The target is a SnoaL-like domain-containing protein from Pseudoalteromonas luteoviolacea, and the sequence shown may be one domain of it.

Target sequence: MKYLMLPLLFLAGCSSTSSVDENTKRLCENTLYQYTQIRDKGTTSQYLSLFTKDASFTVKRFGIELNGSKELADRFESARTKNKSVHLLTSGDVYVSAEGQLKAASNFILFMKEKNADVETKVLSGRYIDNLVISNNKCLFQTRDVIVDRIDTL

Starting antibody, heavy-chain and light-chain variable domains, each numbered sequentially from its first residue: VH: QVQLVQSGAEVKKPGASVKVSCKASGYTFEIARVHWVRQAPGQGLEWMGTIQVFFGDTNYAQKFQGRVSMTRDTSTSTVYMELSSLRYEDTAVYYCARSNYSVTYVRGKYHVKAKEYWGQGTLVTVSS VL: QSVLTQPASVSGSPGQSITISCTGTSSDVGRGFRVSWYQQHPGKAPKLMIYENTNRLSGVSSRFSGSKSGNTASLTISGLQAEDEADYYCFSRANASYWVFGGGTKLTVL

The two are predicted to dock like this:
Amino acid sequence: MKYLMLPLLFLAGCSSTSSVDENTKRLCENTLYQYTQIRDKGTTSQYLSLFTKDASFTVKRFGIELNGSKELADRFESARTKNKSVHLLTSGDVYVSAEGQLKAASNFILFMKEKNADVETKVLSGRYIDNLVISNNKCLFQTRDVIVDRIDTL
Amino acid sequence: QVQLVQSGAEVKKPGASVKVSCKASGYTFEIARVHWVRQAPGQGLEWMGTIQVFFGDTNYAQKFQGRVSMTRDTSTSTVYMELSSLRYEDTAVYYCARSNYSVTYVRGKYHVKAKEYWGQGTLVTVSS
Amino acid sequence: QSVLTQPASVSGSPGQSITISCTGTSSDVGRGFRVSWYQQHPGKAPKLMIYENTNRLSGVSSRFSGSKSGNTASLTISGLQAEDEADYYCFSRANASYWVFGGGTKLTVL
Repeated sequence: MKYLMLPLLFLAGCSSTSSVDENTKRLCENTLYQYTQIRDKGTTSQYLSLFTKDASFTVKRFGIELNGSKELADRFESARTKNKSVHLLTSGDVYVSAEGQLKAASNFILFMKEKNADVETKVLSGRYIDNLVISNNKCLFQTRDVIVDRIDTL
Repeated sequence: QVQLVQSGAEVKKPGASVKVSCKASGYTFEIARVHWVRQAPGQGLEWMGTIQVFFGDTNYAQKFQGRVSMTRDTSTSTVYMELSSLRYEDTAVYYCARSNYSVTYVRGKYHVKAKEYWGQGTLVTVSS
Repeated sequence: QSVLTQPASVSGSPGQSITISCTGTSSDVGRGFRVSWYQQHPGKAPKLMIYENTNRLSGVSSRFSGSKSGNTASLTISGLQAEDEADYYCFSRANASYWVFGGGTKLTVL
């Protein structure tokens, strides 16, 4: 009889679970939530504070690729001037990859509409795939890749 | 089947403006990034600028700043390029080109497939 | 200002392999901006052959391959055929704001 209480011996197999300590997880979850608020209502300085100086941000489906603080700032300011947006973070997971990289995977819904125009509201649904670093007791995006799964209208 | 159909050839005098259209059919227009590229006779390809159709963002090559305007009309699936203050050296074939990317993310890896489409080109001749 | 440098011309005999280089800087190609390769026959619109440095577009012959090392991207065409005679352009982002073509390379098949 082979009782798989051997999984208790395989608690070393907890390598299949996140090895992220609780403080690191909390810091990074804060950054995930702050992104949505700051992206919609924050200042450029607050937005850049979420990223490393050489961070990248991509939305490959739309052909968007931003590298470094200046490009991130320019796109943020342009988008805020042009559109009213509400980002909702609907789930998130902070973990360490097999390669030791601190990562996050999260789901979002974005409502957006061009300001001062009689146009339909667009609803984007998708995922954020992030590489993160801890710096000065803060979790920062080193990369944020946006995967757009659905585009709908209201 | 996907096509990009551009407006017809134009003859313009120096100092005039030209507006070239690029209409998409058979594919999802609203997510595209469209590049405008020109080629003068006997010359290489020259990137003029780009428009991200969904967001309406534009970026123009420094050479054309102040003379070029790129717009879109999502209701007709059309992008436009307008070049003003035309000069003899603006004589060229003007192309619109779009790339669409399909992205999947499985087991920590991106799988990217691209399709790209080019318009047939629009000859703009600047002469007196 | 970003410039992608290509040789003005290259030549080869049928059946041979040739390589066309596209050299940028550590700020663009070397930074990780991805390179595309276009083929253009006279009187025709350019045709995308390679994207994302190495990926062949669907329907492009496996004789075409792309690579990138440091600041240089390369297009290699093996088993040269007469119809490969064309102009070849590399294309990359220079930064988030704009893209740039290389100067083009005329491939002659002897």

Every structure and every change in binding described here is computed, the changes coming from how a structure prediction model rates each mutant's interface; nothing is measured, and whether any of these antibodies really binds is unknown.

## Trial 1: light-chain A96S

What happens to predicted binding with light-chain A96S is that it goes up. Residue 96 sits in CDR-L3, against E71 on a target helix. In the parent sequence, here the starting antibody, A96 packs on E71 and its backbone hydrogen-bonds to it. S96 keeps the packing but loses that hydrogen bond. Elsewhere, light-chain R31 gains a salt bridge with E71, while heavy-chain Q52 loses a hydrogen bond to the backbone of target F62. A small polar side chain probably suits a spot beside a charged residue, though the contact changes are mixed. A96S is carried forward.

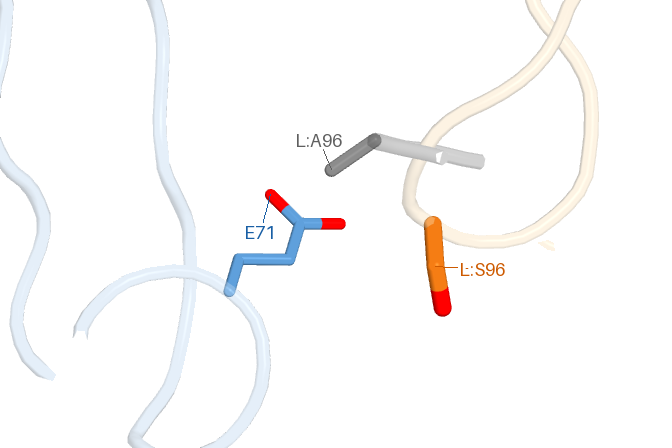
Close-up of light-chain A96S with target residue E71, the old side chain in gray, the new one in orange and the target in blue. Dashes in these pictures mark polar contacts in a single prediction; the text counts only contacts that most of the models share.

## Trial 2: heavy-chain Y110R and light-chain G32Y

In the presence of heavy-chain Y110R and light-chain G32Y, predicted binding to the target appears enhanced. In CDR-H3, Y110 packs on target K60 and I147; R110 instead packs on D145 and forms a salt bridge with it. In CDR-L1, G32 has no steady contact, whereas Y32 packs on target E65 and N67 and hydrogen-bonds to N67, to its backbone and to E71. Light-chain R31 gives up its salt bridge with E71. The likely gain is a charge pair on one side and a large, polar-tipped aromatic on the other, but this mutant cannot say how much each contributes. Both substitutions join the parent sequence.

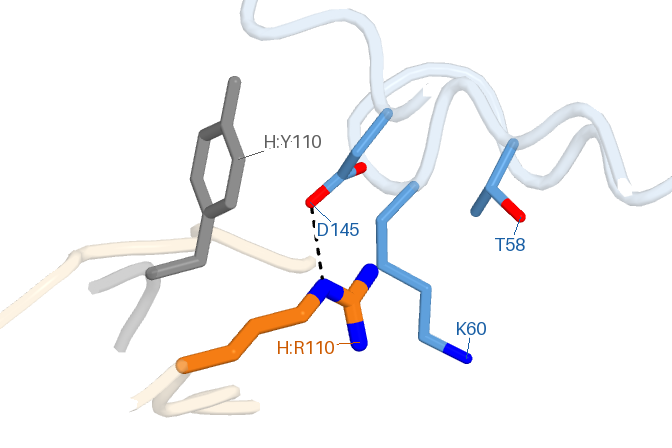
Close-up of heavy-chain Y110R with target residues T58, K60 and D145.

## Trial 3: heavy-chain Y105N and light-chain Y32R

Entry type: variant. Change: heavy-chain Y105N with light-chain Y32R. Predicted verdict: strongly destabilizing for binding. Y105, in CDR-H3, packs on target I129 and D145 and hydrogen-bonds to D145. N105 reaches only the edge of target R127. In CDR-L1, R32 swaps the contacts of Y32 with N67 and E71 for a hydrogen bond to S56 and a salt bridge with E65. The new charge pair evidently does not make up for the losses, perhaps because asparagine is too small to replace tyrosine's aromatic surface. The two effects remain entangled, and the parent sequence stays as it was.

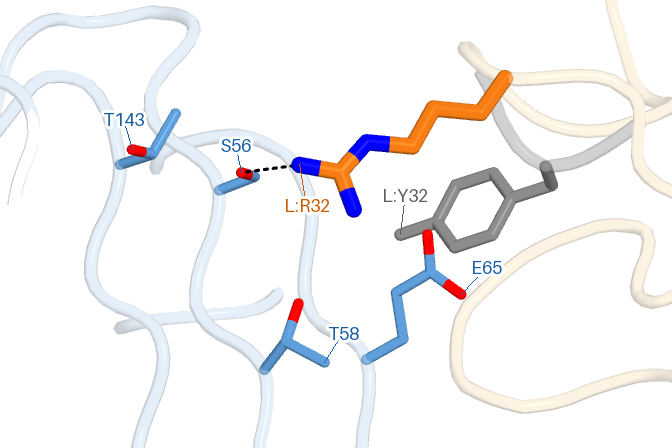
Close-up of light-chain Y32R with target residues S56, T58, E65 and T143.

## Trial 4: heavy-chain R110T and light-chain Y32E

Heavy-chain R110T together with light-chain Y32E is expected to lower affinity for the target. T110 only grazes target K60, so the salt bridge between R110 and D145 is gone. E32 makes no steady contact where Y32 had packed and hydrogen-bonded. A plausible reason is charge: threonine cannot pair with D145, and a glutamate at 32 would face the acidic E65 and E71. Gains elsewhere, including a salt bridge between heavy-chain E30 and target K122, do not rescue the mutant. The drop cannot be divided between the substitutions, and neither is kept.

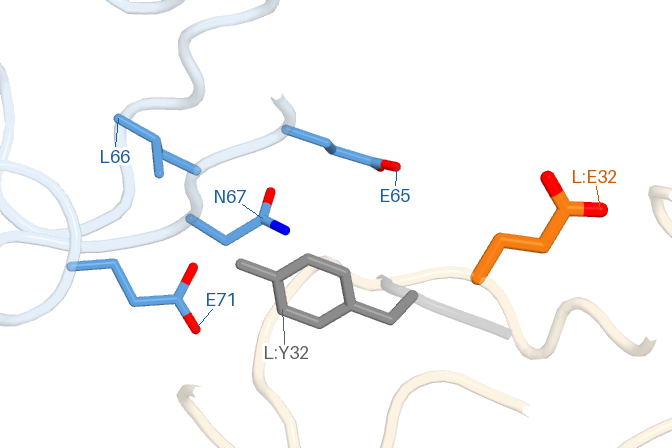
Close-up of light-chain Y32E with target residues E65, L66, N67 and E71.

## Trial 5: heavy-chain I31M and heavy-chain Y105S

The mutant with heavy-chain I31M and Y105S is likely to bind the target less avidly than the parent sequence. In CDR-H1, I31 packs on target R61, F62 and I151; M31 keeps F62 and I151 but leaves R61. In CDR-H3, S105 still touches I129, and its backbone hydrogen-bonds to R127, but the hydrogen bond to D145 disappears. Serine offers far less surface than tyrosine, which may account for part of the loss. The pairing leaves I31M itself unjudged. The parent sequence is unchanged.

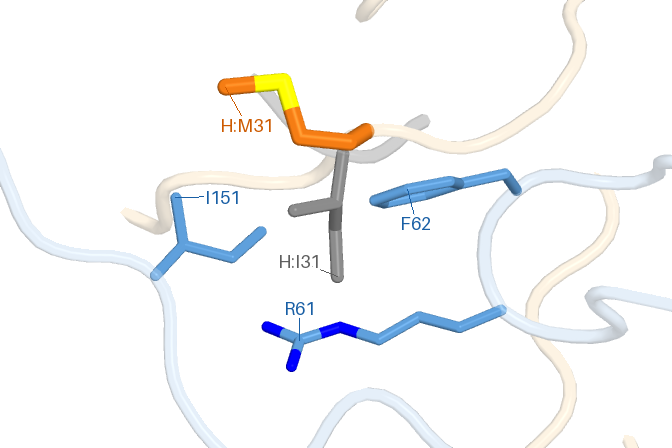
Close-up of heavy-chain I31M with target residues R61, F62 and I151.

## Trial 6: heavy-chain Y105R

What happens to predicted binding with heavy-chain Y105R is that it goes down, and by a large margin. This substitution stands alone, so the result belongs to position 105. Y105 packs on I129 and D145 and hydrogen-bonds to D145; R105 loses all of this and lies near target R127, a like charge. Its neighbors suffer too: heavy-chain V103 no longer packs on K60 or I147, and R110 no longer packs on D145. Repulsion between the two arginines is a reasonable inference. The parent sequence keeps Y105.

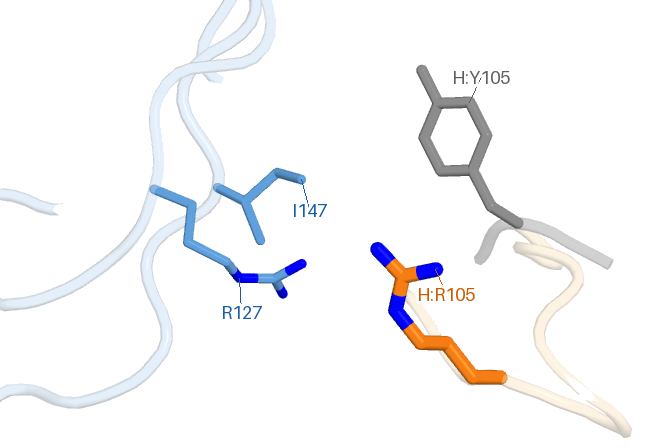
Close-up of heavy-chain Y105R with target residues R127 and I147.

## Trial 7: heavy-chain D57Y and light-chain Y32G

In the presence of heavy-chain D57Y and light-chain Y32G, predicted binding to the target appears diminished. D57, in CDR-H2, forms salt bridges with R75 and K82 on a target helix. Y57 packs on both and hydrogen-bonds to R75, but it carries no negative charge to pair with them. G32, having no side chain, makes no steady contact, and light-chain R31 stops packing on N67. Losing charge pairing on one chain and an aromatic side chain on the other probably both matter, in unknown shares. Neither substitution is carried forward.

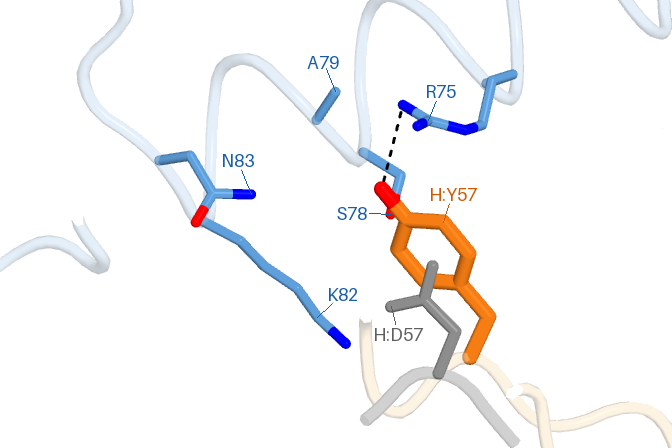
Close-up of heavy-chain D57Y with target residues R75, S78, A79, K82 and N83.

## Trial 8: heavy-chain S99T and heavy-chain T104Y

Entry type: variant. Change: heavy-chain S99T with heavy-chain T104Y. Predicted verdict: stabilizing for binding. Both residues lie in CDR-H3, and neither has a steady target contact before or after the change. The contacts therefore do not explain the gain. An indirect effect on the loop is possible, but nothing here demonstrates it, nor shows which substitution matters. Both enter the parent sequence.

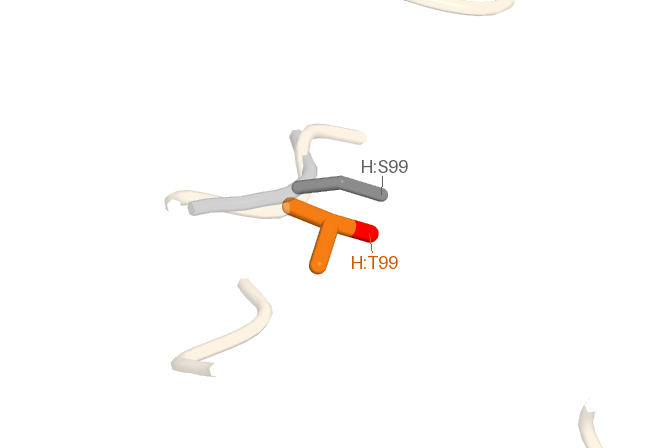
Close-up of heavy-chain S99T, with no target residue near enough to be drawn.

## Trial 9: heavy-chain F54Y and light-chain N95S

Heavy-chain F54Y combined with light-chain N95S is expected to lower affinity for the target severely. F54, in CDR-H2, packs on target F62, M112, K122, L124 and I151, a largely apolar group. In the mutant the antibody sits differently on the target, and Y54 packs on I129 and I147 instead. In CDR-L3, N95 has only a marginal contact with E71, and S95 has none. Tyrosine's added hydroxyl may be unwelcome among apolar side chains, although N95S changes at the same time. The parent sequence retains F54 and N95.

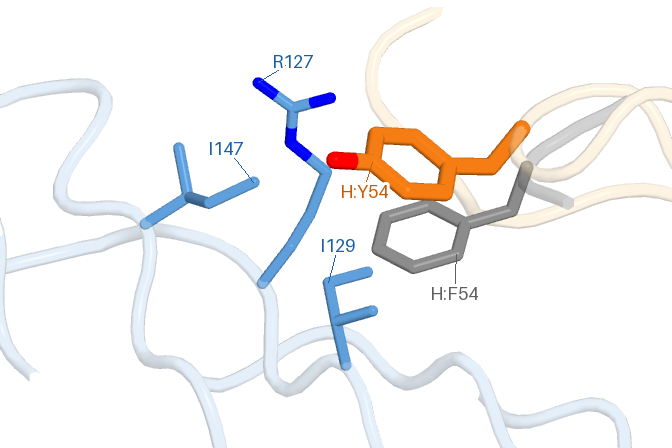
Close-up of heavy-chain F54Y with target residues R127, I129 and I147.

## Trial 10: heavy-chain Q52E and light-chain V29L

The mutant with heavy-chain Q52E and light-chain V29L is likely to bind the target about as well as the parent sequence. In CDR-H2, Q52 packs on F62 and hydrogen-bonds to its backbone. E52 trades this for packing on I64 and a salt bridge with R75. In CDR-L1, residue 29 has no steady target contact in either form. The new charge pair may roughly offset the lost contacts with F62. With no predicted gain, the parent sequence stands.

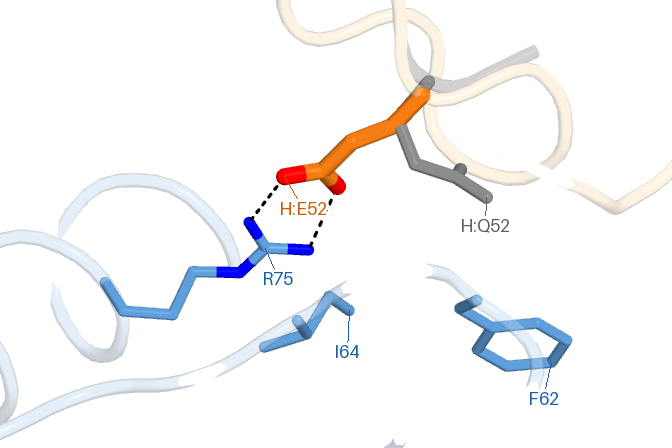
Close-up of heavy-chain Q52E with target residues F62, I64 and R75.

## Trial 11: heavy-chain I31W and heavy-chain Y105T

What happens to predicted binding with heavy-chain I31W and Y105T is that it goes down. W31 still packs on F62 and I151 but, despite its size, loses R61. Y105, which in the current parent sequence packs on I129 and I147 and hydrogen-bonds to D145, becomes a threonine that only brushes I147. As with the other replacements at 105, the missing aromatic ring is a likely contributor; the role of W31 stays unclear. Neither substitution is kept.

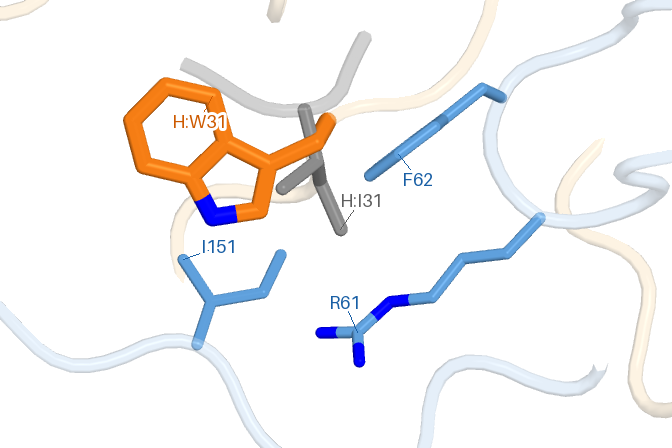
Close-up of heavy-chain I31W with target residues R61, F62 and I151.

## Trial 12: light-chain Y32G and light-chain N95S

In the presence of light-chain Y32G and N95S, predicted binding to the target appears diminished. G32 again leaves E65, N67 and E71 without the contacts Y32 supplies. S95 touches E71 as marginally as N95 does, so the lost tyrosine side chain is the more visible change, though not an isolated one. Light-chain R31 also loses its hydrogen bond to the backbone of target D54. The parent sequence keeps both original residues.

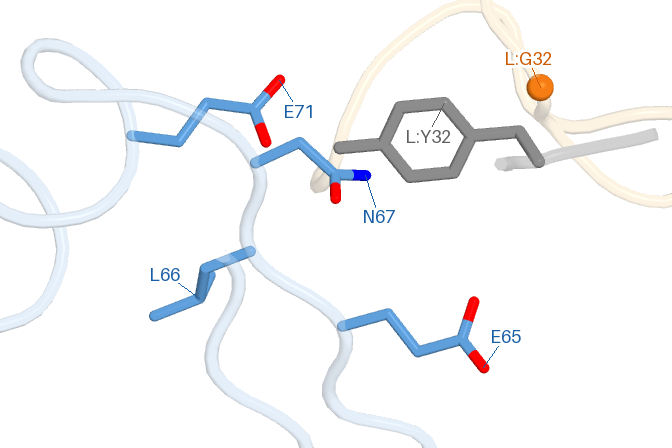
Close-up of light-chain Y32G with target residues E65, L66, N67 and E71.

## Trial 13: heavy-chain F55H and light-chain Y32D

Entry type: variant. Change: heavy-chain F55H with light-chain Y32D. Predicted verdict: strongly destabilizing for binding. F55, in CDR-H2, packs on target F62, I64, R75 and M112. H55 keeps none of that packing; only its backbone hydrogen-bonds to K82. D32 makes no steady contact, and the antibody shifts on the target, with heavy-chain D57 losing its salt bridge to R75. Histidine is more polar than phenylalanine and probably fits this apolar patch poorly, but the aspartate may contribute as well. The parent sequence is unchanged.

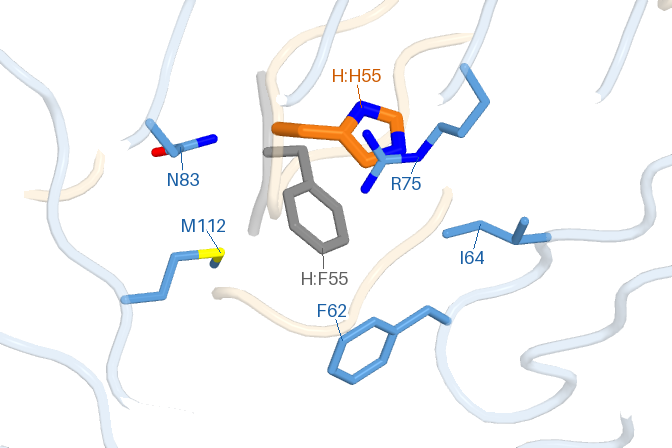
Close-up of heavy-chain F55H with target residues F62, I64, R75, N83 and M112.

## Trial 14: heavy-chain E30D and heavy-chain I31A

Heavy-chain E30D with I31A is expected to leave affinity for the target intact. In CDR-H1, E30 barely reaches K122, and D30 does not reach it steadily. A31 retains F62 but drops R61 and I151. Alanine is small yet still apolar, which may be enough here. The parent sequence carries on without either substitution.

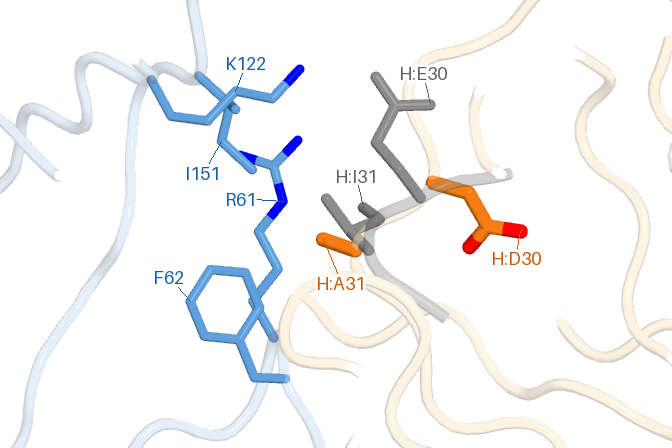
Close-up of heavy-chain I31A and E30D with target residues R61, F62, K122 and I151.

## Trial 15: heavy-chain E30R and light-chain S96H

The mutant with heavy-chain E30R and light-chain S96H is likely to bind the target less avidly than the parent sequence. R30 lies loosely against I151 and T153, and H96 packs on E71 just as S96 does. Light-chain Y32 loses its hydrogen bond to the backbone of N67, while heavy-chain Y27 gains one to the backbone of I151. These contacts do not clearly explain the decline, and the two substitutions cannot be separated. Neither is adopted.

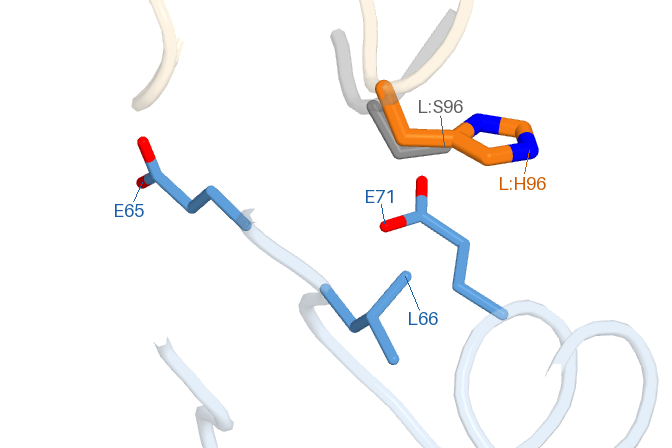
Close-up of light-chain S96H with target residues E65, L66 and E71.

## Trial 16: heavy-chain F55Q and heavy-chain Y105M

What happens to predicted binding with heavy-chain F55Q and Y105M is that it goes down. Q55 hydrogen-bonds to R75 but abandons the packing on F62, I64 and M112. M105 packs on I147 yet loses I129 and the hydrogen bond to D145. Glutamine is probably too polar for its site, and methionine, though apolar, cannot form tyrosine's side-chain hydrogen bond. The parent sequence stays in place.

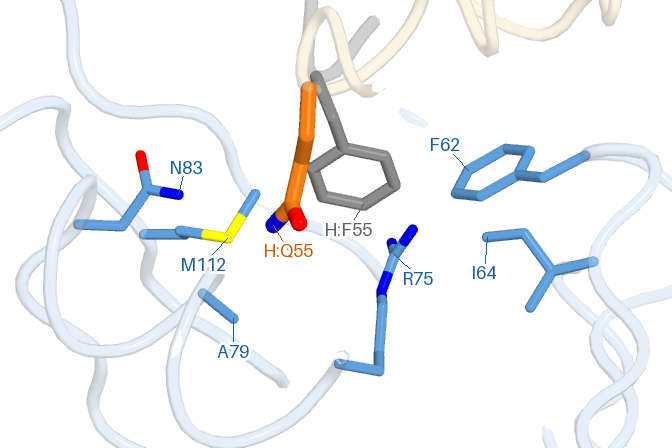
Close-up of heavy-chain F55Q with target residues F62, I64, R75, A79, N83 and M112.

## The best design

The best design is the parent sequence set in trial 8. It carries light-chain A96S and G32Y and heavy-chain Y110R, S99T and T104Y, and is predicted to bind far better than the starting antibody.

Final sequence, heavy chain and light chain: VH: QVQLVQSGAEVKKPGASVKVSCKASGYTFEIARVHWVRQAPGQGLEWMGTIQVFFGDTNYAQKFQGRVSMTRDTSTSTVYMELSSLRYEDTAVYYCARTNYSVYYVRGKRHVKAKEYWGQGTLVTVSS VL: QSVLTQPASVSGSPGQSITISCTGTSSDVGRYFRVSWYQQHPGKAPKLMIYENTNRLSGVSSRFSGSKSGNTASLTISGLQAEDEADYYCFSRANSSYWVFGGGTKLTVL

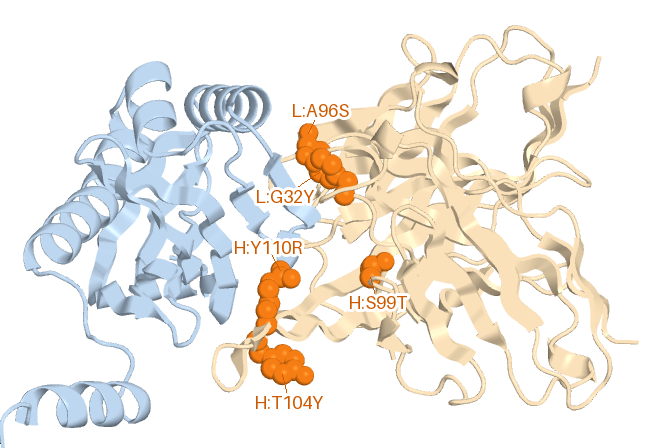
The whole final complex, with the target in pale blue, the antibody in pale orange and the side chains that differ from the start as orange spheres.

## What this target wants from a binder

The predictions favor an aromatic core on the heavy chain. Phenylalanines at 54 and 55 cover the target's apolar patch around F62, I64, M112, L124 and I151; tyrosine at 54 and histidine or glutamine at 55 all accompany losses, though always alongside a second substitution. Heavy-chain position 105 wants tyrosine, which combines packing on I129 and I147 with a hydrogen bond to D145. Arginine there fails on its own, and asparagine, serine, threonine and methionine appear only in weaker mutants.

Charge should complement the target. Heavy-chain D57 suits R75 and K82, and R110 suits D145, but the support for each comes from paired substitutions. On the light chain, Y32 serves E65, N67 and E71; glycine, glutamate, aspartate and arginine all coincide with poorer predictions, again never alone. A small serine at 96 is favored over alanine by a direct comparison.

Other positions look more forgiving. Heavy-chain I31 can apparently shrink to alanine when E30 becomes aspartate, and Q52 can become glutamate alongside light-chain V29L. The main things to avoid are a positive charge near R127, polar replacements in the phenylalanine patch, and the loss of the tyrosines at heavy-chain 105 and light-chain 32. The benefit of S99T with T104Y is a reminder that contacts alone do not account for every prediction.